# Binder replacements against a YopX family protein

The target is the YopX family protein from Lactiplantibacillus plantarum.

Target sequence: MAKMIKFRAWYMPFGKYGAMQEMVYSRASHILALAETEPEKYIPEQFTGLTDVNGKEIYIGDIVKVWSDVSELTMEPTVNEIVSEDLFGKPGVFLKPAGPHLFEPCLYDSRSNQFEVIGNVHENAELLEEDK

Starting minibinder: SVLMLVKLIIRLVKKERKIASPEDKKEADKIIKLGEAIVKSKDPLKGLKDFASKFERFGVKFYDSASYEDKRNMLHAMFILKQQYGLN

The two are predicted to dock like this:
Amino acid sequence: MAKMIKFRAWYMPFGKYGAMQEMVYSRASHILALAETEPEKYIPEQFTGLTDVNGKEIYIGDIVKVWSDVSELTMEPTVNEIVSEDLFGKPGVFLKPAGPHLFEPCLYDSRSNQFEVIGNVHENAELLEEDK
Amino acid sequence: SVLMLVKLIIRLVKKERKIASPEDKKEADKIIKLGEAIVKSKDPLKGLKDFASKFERFGVKFYDSASYEDKRNMLHAMFILKQQYGLN
């Protein structure tokens, strides 16, 4: 599969607690230049190379429902954040919190898992909170 | 639980120790000793950061040659330690 290098950025013109925050989509070089020049205002988030069941592109920072029909343990959907982590000297994409779908399934074994993007950590952080 | 993760890591390190060089055996023994102390401790979070750091550094040498199952267990244990127990 051809490697696609794509980014978006969460833009915070008045800082983390300020107004007018928004997601910006542009060419990778533009996003990376913005994040390099103003790292306090732009959080770059890389495209994972995967799309969800609706054809929506999945980025680092997205919140997804995850399930698989390969076993009864994986059929019940979980809600997870897409995160990047370097482990044992290797960059990887993981689901947070850990669960039955943990293991670089976003990059290598995506055909077993189904994803549905339901939000992102900047706009929908409440989706990750366990009620009660 | 954290104790289950520590026990898993001890098992993985013991397995690699069997075929390791004398120098790597010494490193493995330090990790095993730290892990066993955590398992017996009334405060298992004490010492966990040092244990996890040493395991990650040790595992860099052996990750690529590990079996699929061992790679999965290494990733599982280390990811949970970092994200759930605040170890960076």
């Amino acid at each position: 599969m051809a490697k696609m290098i794509k980014f978006r950025a969460w833009y915070m013109p008045f800082g983390k607690y300020g107004a007018m925050q928004e997601m910006v989509y542009s060419r990778a070089s533009h996003i990376l230049a913005l994040a390099e020049t103003e790292p306090e205002k732009y959080i770059p988030e890389q495209f994972t190379g995967l799309t969800d069941v609706n054809g929506k592109e999945i980025y680092i920072g997205d919140i997804v429902k995850v399930w698989s029909d390969v076993s009864e343990l994986t059929m019940e959907p979980t809600v997870n954040e897409i995160v990047s982590e370097d482990l044992f000297g290797k960059p990887g994409v993981f689901l947070k919190p850990a669960g039955p779908h943990l293991f670089e399934p976003c990059l290598y074994d995506s055909r077993s898992n189904q994803f549905e993007v339901i939000g992102n950590v900047h706009e929908n952080a409440e989706l990750l909170e366990e009620d009660k | 639980s954290v104790l289950m993760l520590v026990k898993l890591i001890i098992r993985l390190v013991k397995k690699e120790r069997k075929i390791a060089s004398p120098e790597d055996k010494k490193e493995a023994d330090k990790i095993i000793k730290l892990g066993e102390a955590i398992v017996k401790s009334k405060d298992p979070l004490k010492g966990l950061k040092d244990f996890a750091s040493k395991f990650e550094r040790f595992g860099v040498k052996f990750y690529d040659s590990a079996s699929y199952e061992d790679k999965r267990n290494m990733l599982h244990a280390m990811f949970i330690l970092k994200q759930q127990y605040g170890l960076n």

All structures here are modeled, so every effect on binding is a prediction, not a measurement.

## G59→W and D64→L

Problem: What follows from G59→W and D64→L in binder helix 3?

Solution: The predicted effect is strongly negative, and the starting design stays. G59 originally grazes target F88, and D64 forms a salt bridge with target K90. Leucine cannot supply that charge and tryptophan may crowd the site, but the variant cannot be placed reliably.

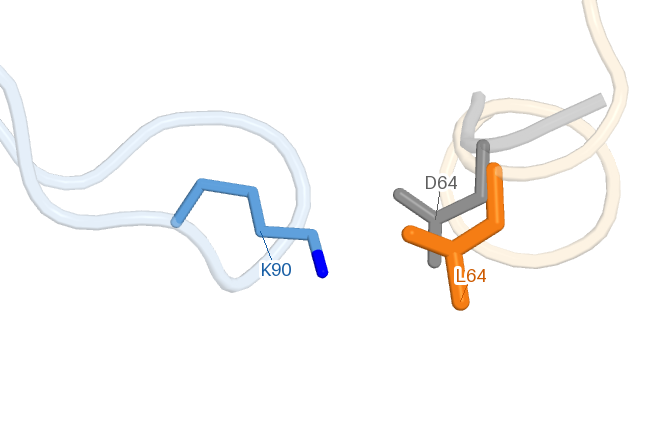
D64→L near target K90, overlaid on the earlier pose, with the old side chain gray, the new one orange and target residues blue. Throughout, dashed lines are the polar contacts of just the one model drawn; only those that persist from model to model count as bonds in the text.

## E56→D and F79→L

Problem: How does the binder fare with E56→D in helix 3 and F79→L in helix 4?

Solution: The predicted effect is positive, and both replacements carry forward. D56 keeps the hydrogen bond to target F88's backbone but gives up the packing. F79 lies against target V83, E85, F94, L95 and K96, whereas L79 meets E85, L87, F94 and A98. Binder Q83 gains hydrogen bonds to the target backbone at L95 and A98. The smaller leucine may let it approach, though neither replacement is tested alone.

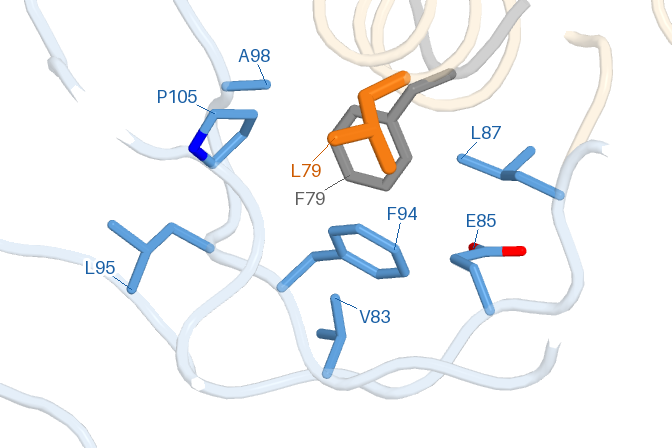
F79→L among target E85, L87, F94 and A98.

## Y63→P and I80→V

Problem: What do Y63→P in helix 3 and I80→V in helix 4 do?

Solution: Their predicted effect is strongly negative. In the best design so far, Y63 rests against target F88 and K90, while I80 only brushes A98. The variant's placement is uncertain. Proline is the likelier culprit, since it removes an aromatic surface and tends to break helices.

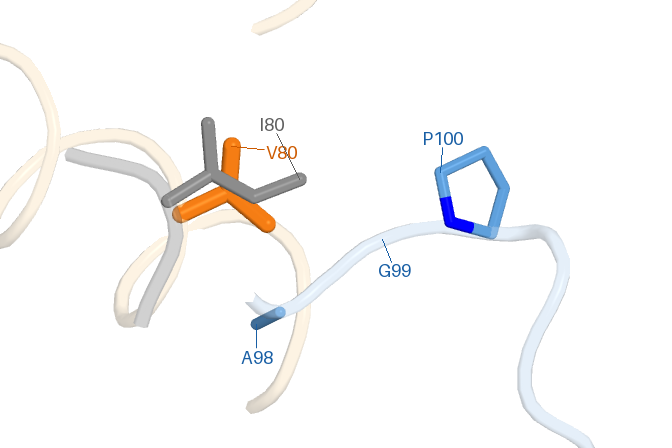
I80→V near target A98, G99 and P100, overlaid on the earlier pose.

## F55→W and L75→Y

Problem: What happens with the larger side chains of F55→W in helix 3 and L75→Y in helix 4?

Solution: A large negative effect is predicted. F55 normally touches target F88, and L75 nestles among L87, F88, F94 and P105. Extra bulk may not fit these hydrophobic sites, although no dependable complex emerges to show it.

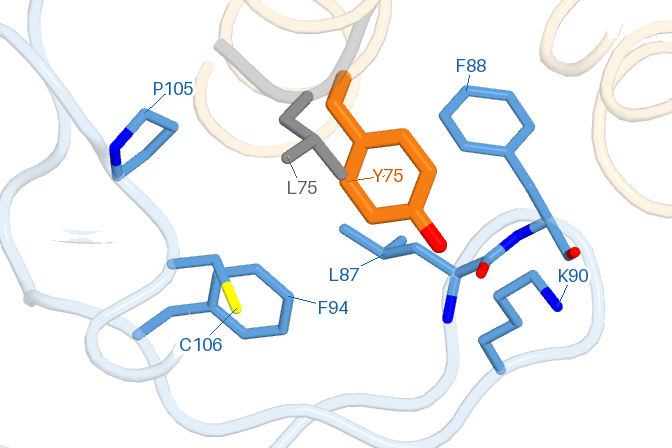
L75→Y near target L87, F88, F94 and P105, overlaid on the earlier pose.

## V60→L and Y68→F

Problem: How do V60→L in helix 3 and Y68→F in helix 4 compare with the best design so far?

Solution: The predicted effect is about neutral, and neither is kept. L60 retains valine's contact with target F88 and adds G89, while binder Q83 reaches P97. Without its hydroxyl, F68 loses the hydrogen bond and packing with target E104 and only skims R111. Gains and losses may cancel.

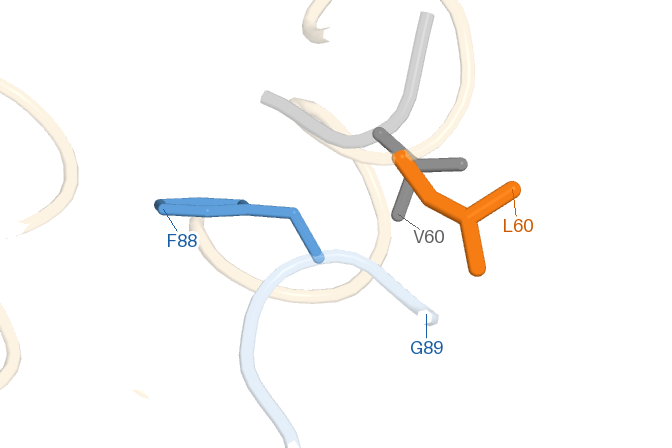
V60→L beside target F88 and G89.

## V60→D and R72→K

Problem: What comes of V60→D together with R72→K in helix 4?

Solution: The predicted effect is essentially nil, so the best design so far stands. D60 still meets target F88 and adds a hydrogen bond to G89's backbone, suggesting this position tolerates polarity. R72 grazes target L102, F103 and P105; K72 is similarly loose beside L102, F103 and Y108.

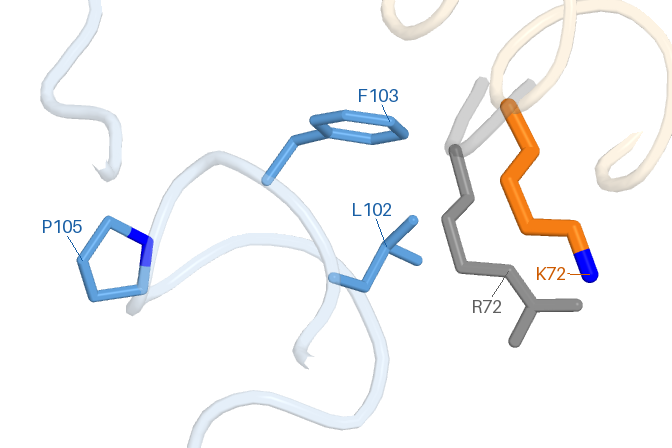
R72→K near target L102, F103 and P105.

## Y63→D and H76→F

Problem: How does Y63→D combine with H76→F in helix 4?

Solution: The predicted effect is sharply negative. D63 gives up tyrosine's packing against target F88 and K90, retaining only a faint touch on K90. Position 76 shifts from target P105 to G99. Binder D64 loses its salt bridge and M78 its contact with target L87, which apparently outweighs gains at binder D56, K82 and Q83.

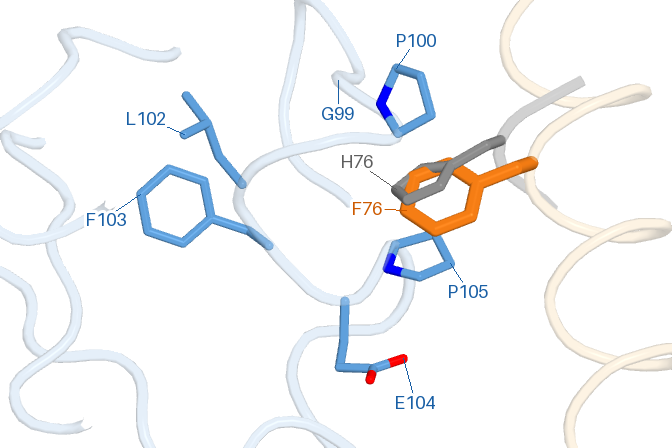
H76→F near target G99, P100 and P105.

## F55→I and Y63→R

Problem: What if helix 3 takes F55→I and Y63→R?

Solution: Here the predicted effect is strongly negative. Both original rings lie against target F88, and Y63 also meets K90. The new contacts cannot be trusted, but losing aromatic packing and putting a positive charge near K90 are plausible causes.

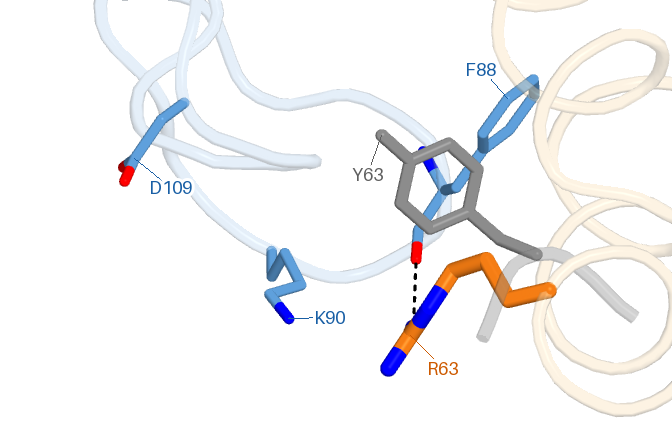
Y63→R near target F88, K90 and D109.

## D64→R and Q83→N

Problem: What results from D64→R in helix 3 and Q83→N in helix 4?

Solution: The prediction is a large negative effect, with no reliable binding arrangement. Arginine reverses the charge that pairs with target K90. Q83 touches target K96 and hydrogen-bonds to the backbone of L95 and A98, which the shorter asparagine may fail to reach.

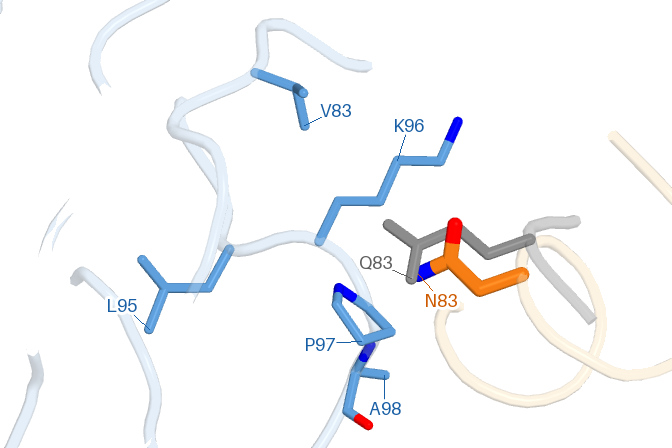
Q83→N near target L95, K96 and A98.

## L75→I and L79→F

Problem: How does helix 4 respond to L75→I and L79→F?

Solution: The predicted effect is heavily negative. I75 keeps target L87, F88 and F94 but loses P105. F79 adds target V83 and L95 to leucine's contacts, and binder K82 bonds to D86's backbone. However, binder Q83 loses its hydrogen bond to L95, also absent in the F79 starting design. The ring may obstruct that bond, so broader contact need not help.

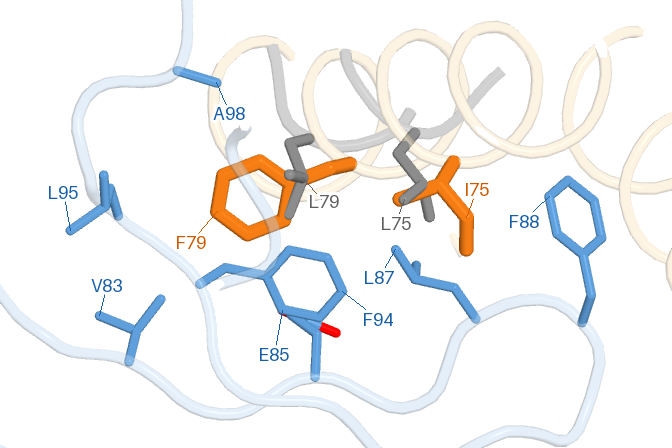
L75→I and L79→F among target L87, F88, F94 and L95.

## Y68→R and M78→Y

Problem: What is the effect of Y68→R and M78→Y, both in helix 4?

Solution: It is predicted to be negative. R68 abandons tyrosine's hydrogen bond and packing with target E104 and merely brushes D109, although binder R72 now forms a salt bridge with E104. Y78 meets target L87 and F88 as methionine does, but binder K82 loses L87, perhaps displaced by the ring.

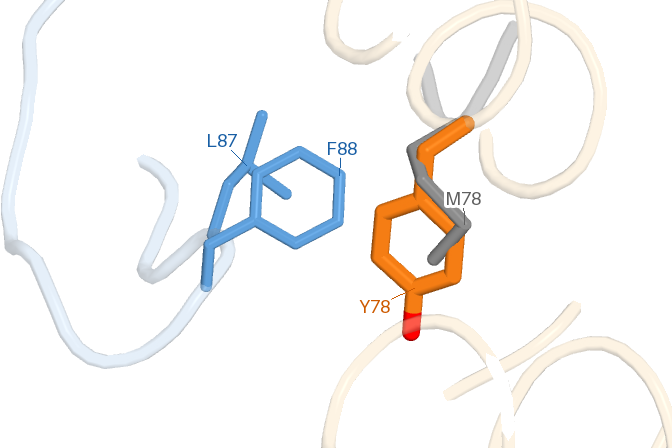
M78→Y beside target L87 and F88.

## V60→L and R72→H

Problem: What happens when V60→L is paired with R72→H?

Solution: A positive effect is predicted, and this variant becomes the best design so far. L60, like valine, touches target F88. Where arginine makes only glancing contacts, H72 hydrogen-bonds to target E104 and H101's backbone and lies against E104 and P105. Binder H76 also reaches H101, while D56 loses its bond to F88 and L75 its contact with F94. The compact, polar ring of histidine plausibly suits this loop, but its contribution is not isolated.

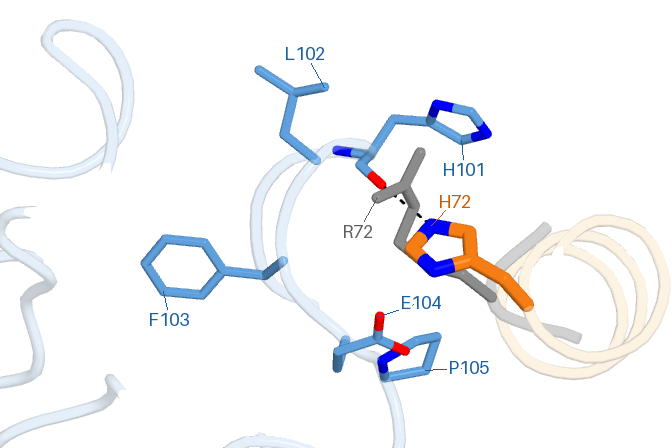
R72→H beside target H101, E104 and P105.

## H72→K and Q83→E

Problem: How do the charged replacements H72→K and Q83→E fare?

Solution: Their predicted effect is strongly negative. K72 loses histidine's hydrogen bonds and just grazes target F103. E83 keeps target K96 and a backbone bond to A98 and adds P97, but loses the bond to L95. Unlike glutamine, charged glutamate cannot donate a side-chain hydrogen bond, which may explain that loss.

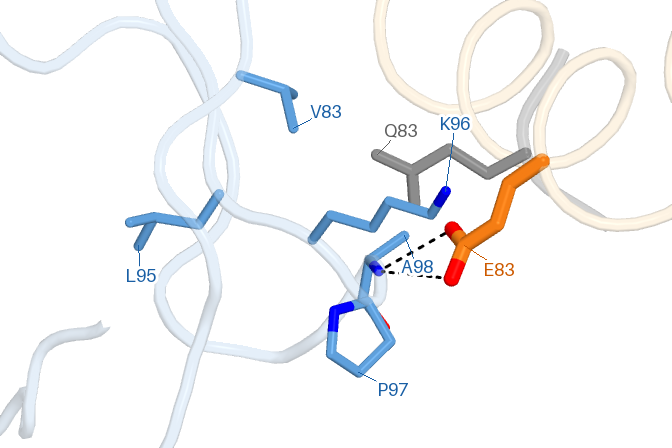
Q83→E near target L95, K96, P97 and A98.

## L79→A and K82→R

Problem: What do L79→A and K82→R bring to helix 4?

Solution: They have a large negative predicted effect. Beforehand, L79 sits among target L87, F94 and A98, while K82 touches L87 and forms a salt bridge with E85. Arginine preserves the charge, so a hollow left by alanine seems the likelier cause, though the modeled complex is too uncertain to tell.

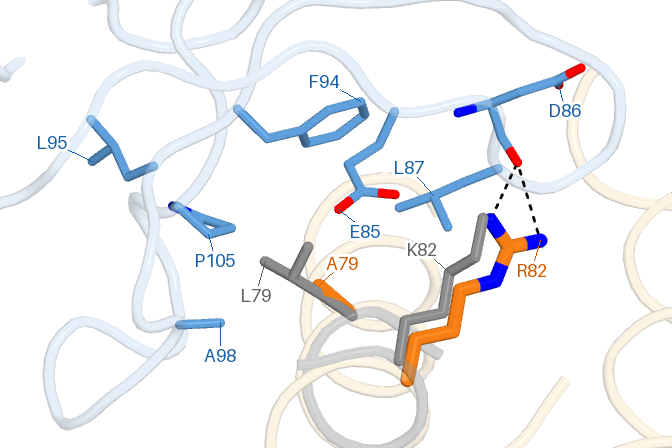
L79→A and K82→R near target E85, L87, F94 and A98.

## M74→G and Q83→F

Problem: What follows from M74→G and Q83→F in helix 4?

Solution: The predicted effect is steeply negative. Glycine nearly eliminates methionine's contact with target F88 and may loosen the helix. F83 spreads across target V83, E85, K96, P97 and A98 but cannot reproduce glutamine's hydrogen bonds. Binder Y68 also loses its bond to target E104, and H72 its bond to H101. Gains at binder D56, L60 and L75 apparently do not compensate.

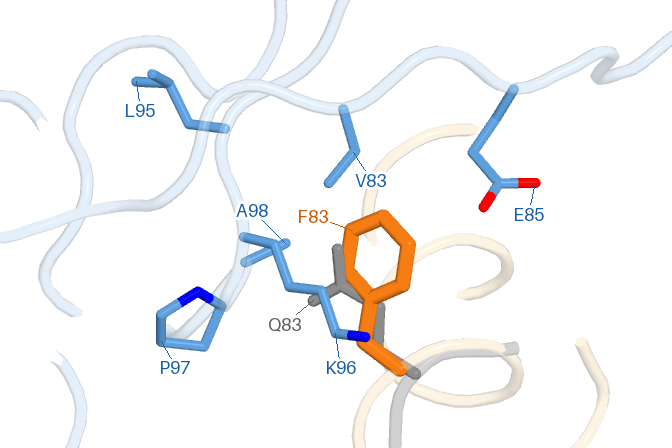
Q83→F among target V83, E85, K96, P97 and A98.

## L75→F and Q83→N

Problem: How does L75→F work alongside Q83→N?

Solution: The predicted effect is strongly negative, and the binder's position is unresolved. Phenylalanine may crowd leucine's site among target L87, F88 and P105, while asparagine may fall short of the L95 and A98 backbone. Either could be responsible.

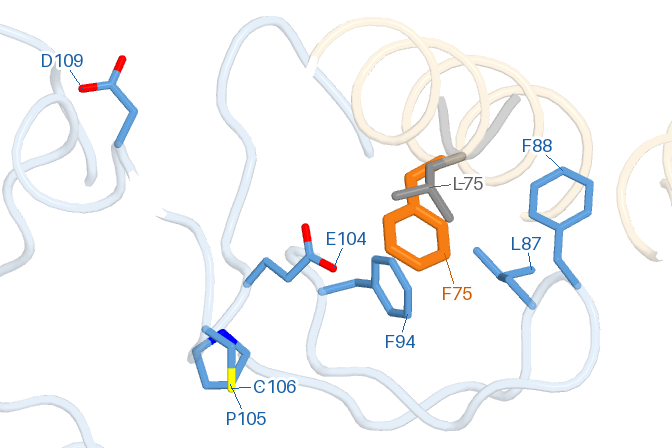
L75→F near target L87, F88, F94 and P105.

## L75→M and H76→Y

Problem: What about the neighboring replacements L75→M and H76→Y?

Solution: Together they give a negative predicted effect. M75 keeps target L87 and F88 but trades P105 for F94, and position 76 moves from target H101 to P100. Binder D56 and L60 gain contacts, yet H72 loses its hydrogen bonds to target H101 and E104. The larger tyrosine may disturb the fit along this loop.

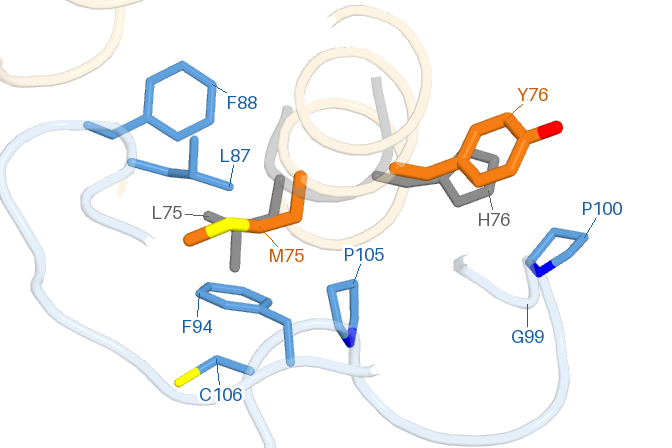
L75→M and H76→Y near target L87, F88, F94 and P100.

## D56→Y and L60→F

Problem: What happens when helix 3 gains rings through D56→Y and L60→F?

Solution: The predicted effect is negative. D56 only skims target F88, whereas Y56 lies against L87 and F88 and hydrogen-bonds to the backbone of D86 and F88. F60 keeps target F88 and adds G89. Yet binder H72 loses its bonds to target H101 and E104, and H76 loses H101. Added bulk here may tilt the binder away from that loop.

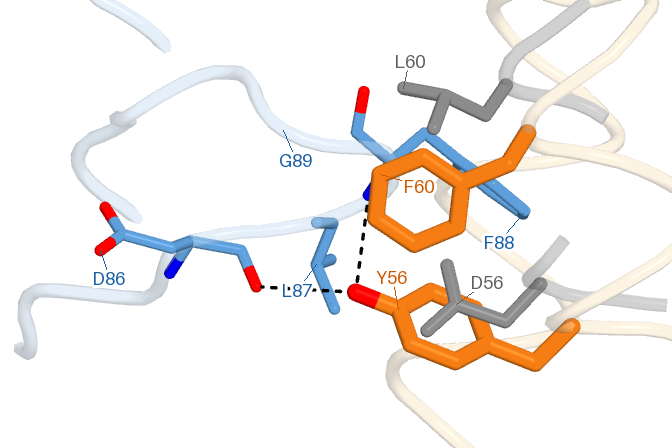
D56→Y and L60→F beside target D86, L87, F88 and G89.

## The resulting design

The best design overall carries E56→D, V60→L, R72→H and F79→L. Relative to the start, the predicted effect is strongly positive, and the interface is modeled with confidence.

Final sequence: SVLMLVKLIIRLVKKERKIASPEDKKEADKIIKLGEAIVKSKDPLKGLKDFASKFDRFGLKFYDSASYEDKHNMLHAMLILKQQYGLN

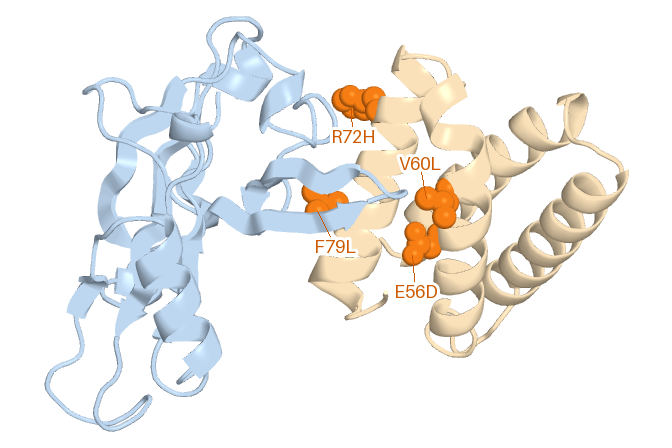
The final complex, with the target pale blue, the binder pale orange and side chains that differ from the start as orange spheres.

## What the target wants

The predictions favor a hydrophobic surround for target L87 and F88, supplied by binder F55, L60, Y63, M74, L75 and M78. Leucine is preferred at 75, and at 79, where it meets target L87, F94 and A98. Position 60 appears more tolerant.

Around this core, they favor specific polar partners: binder D64 for target K90, binder K82 for target E85, and binder Q83 for the backbone of target L95 and A98. Binder Y68, H72, N73 and H76 hold the target loop from H101 to P105, the first three through hydrogen bonds.

The predictions disfavor losing the rings at binder 55 and 63, removing the negative charge at 64, putting aromatics at 75 or 79, replacing Q83, and adding bulk that costs H72 its hydrogen bonds. Because replacements come in pairs, these preferences for individual positions remain inferences.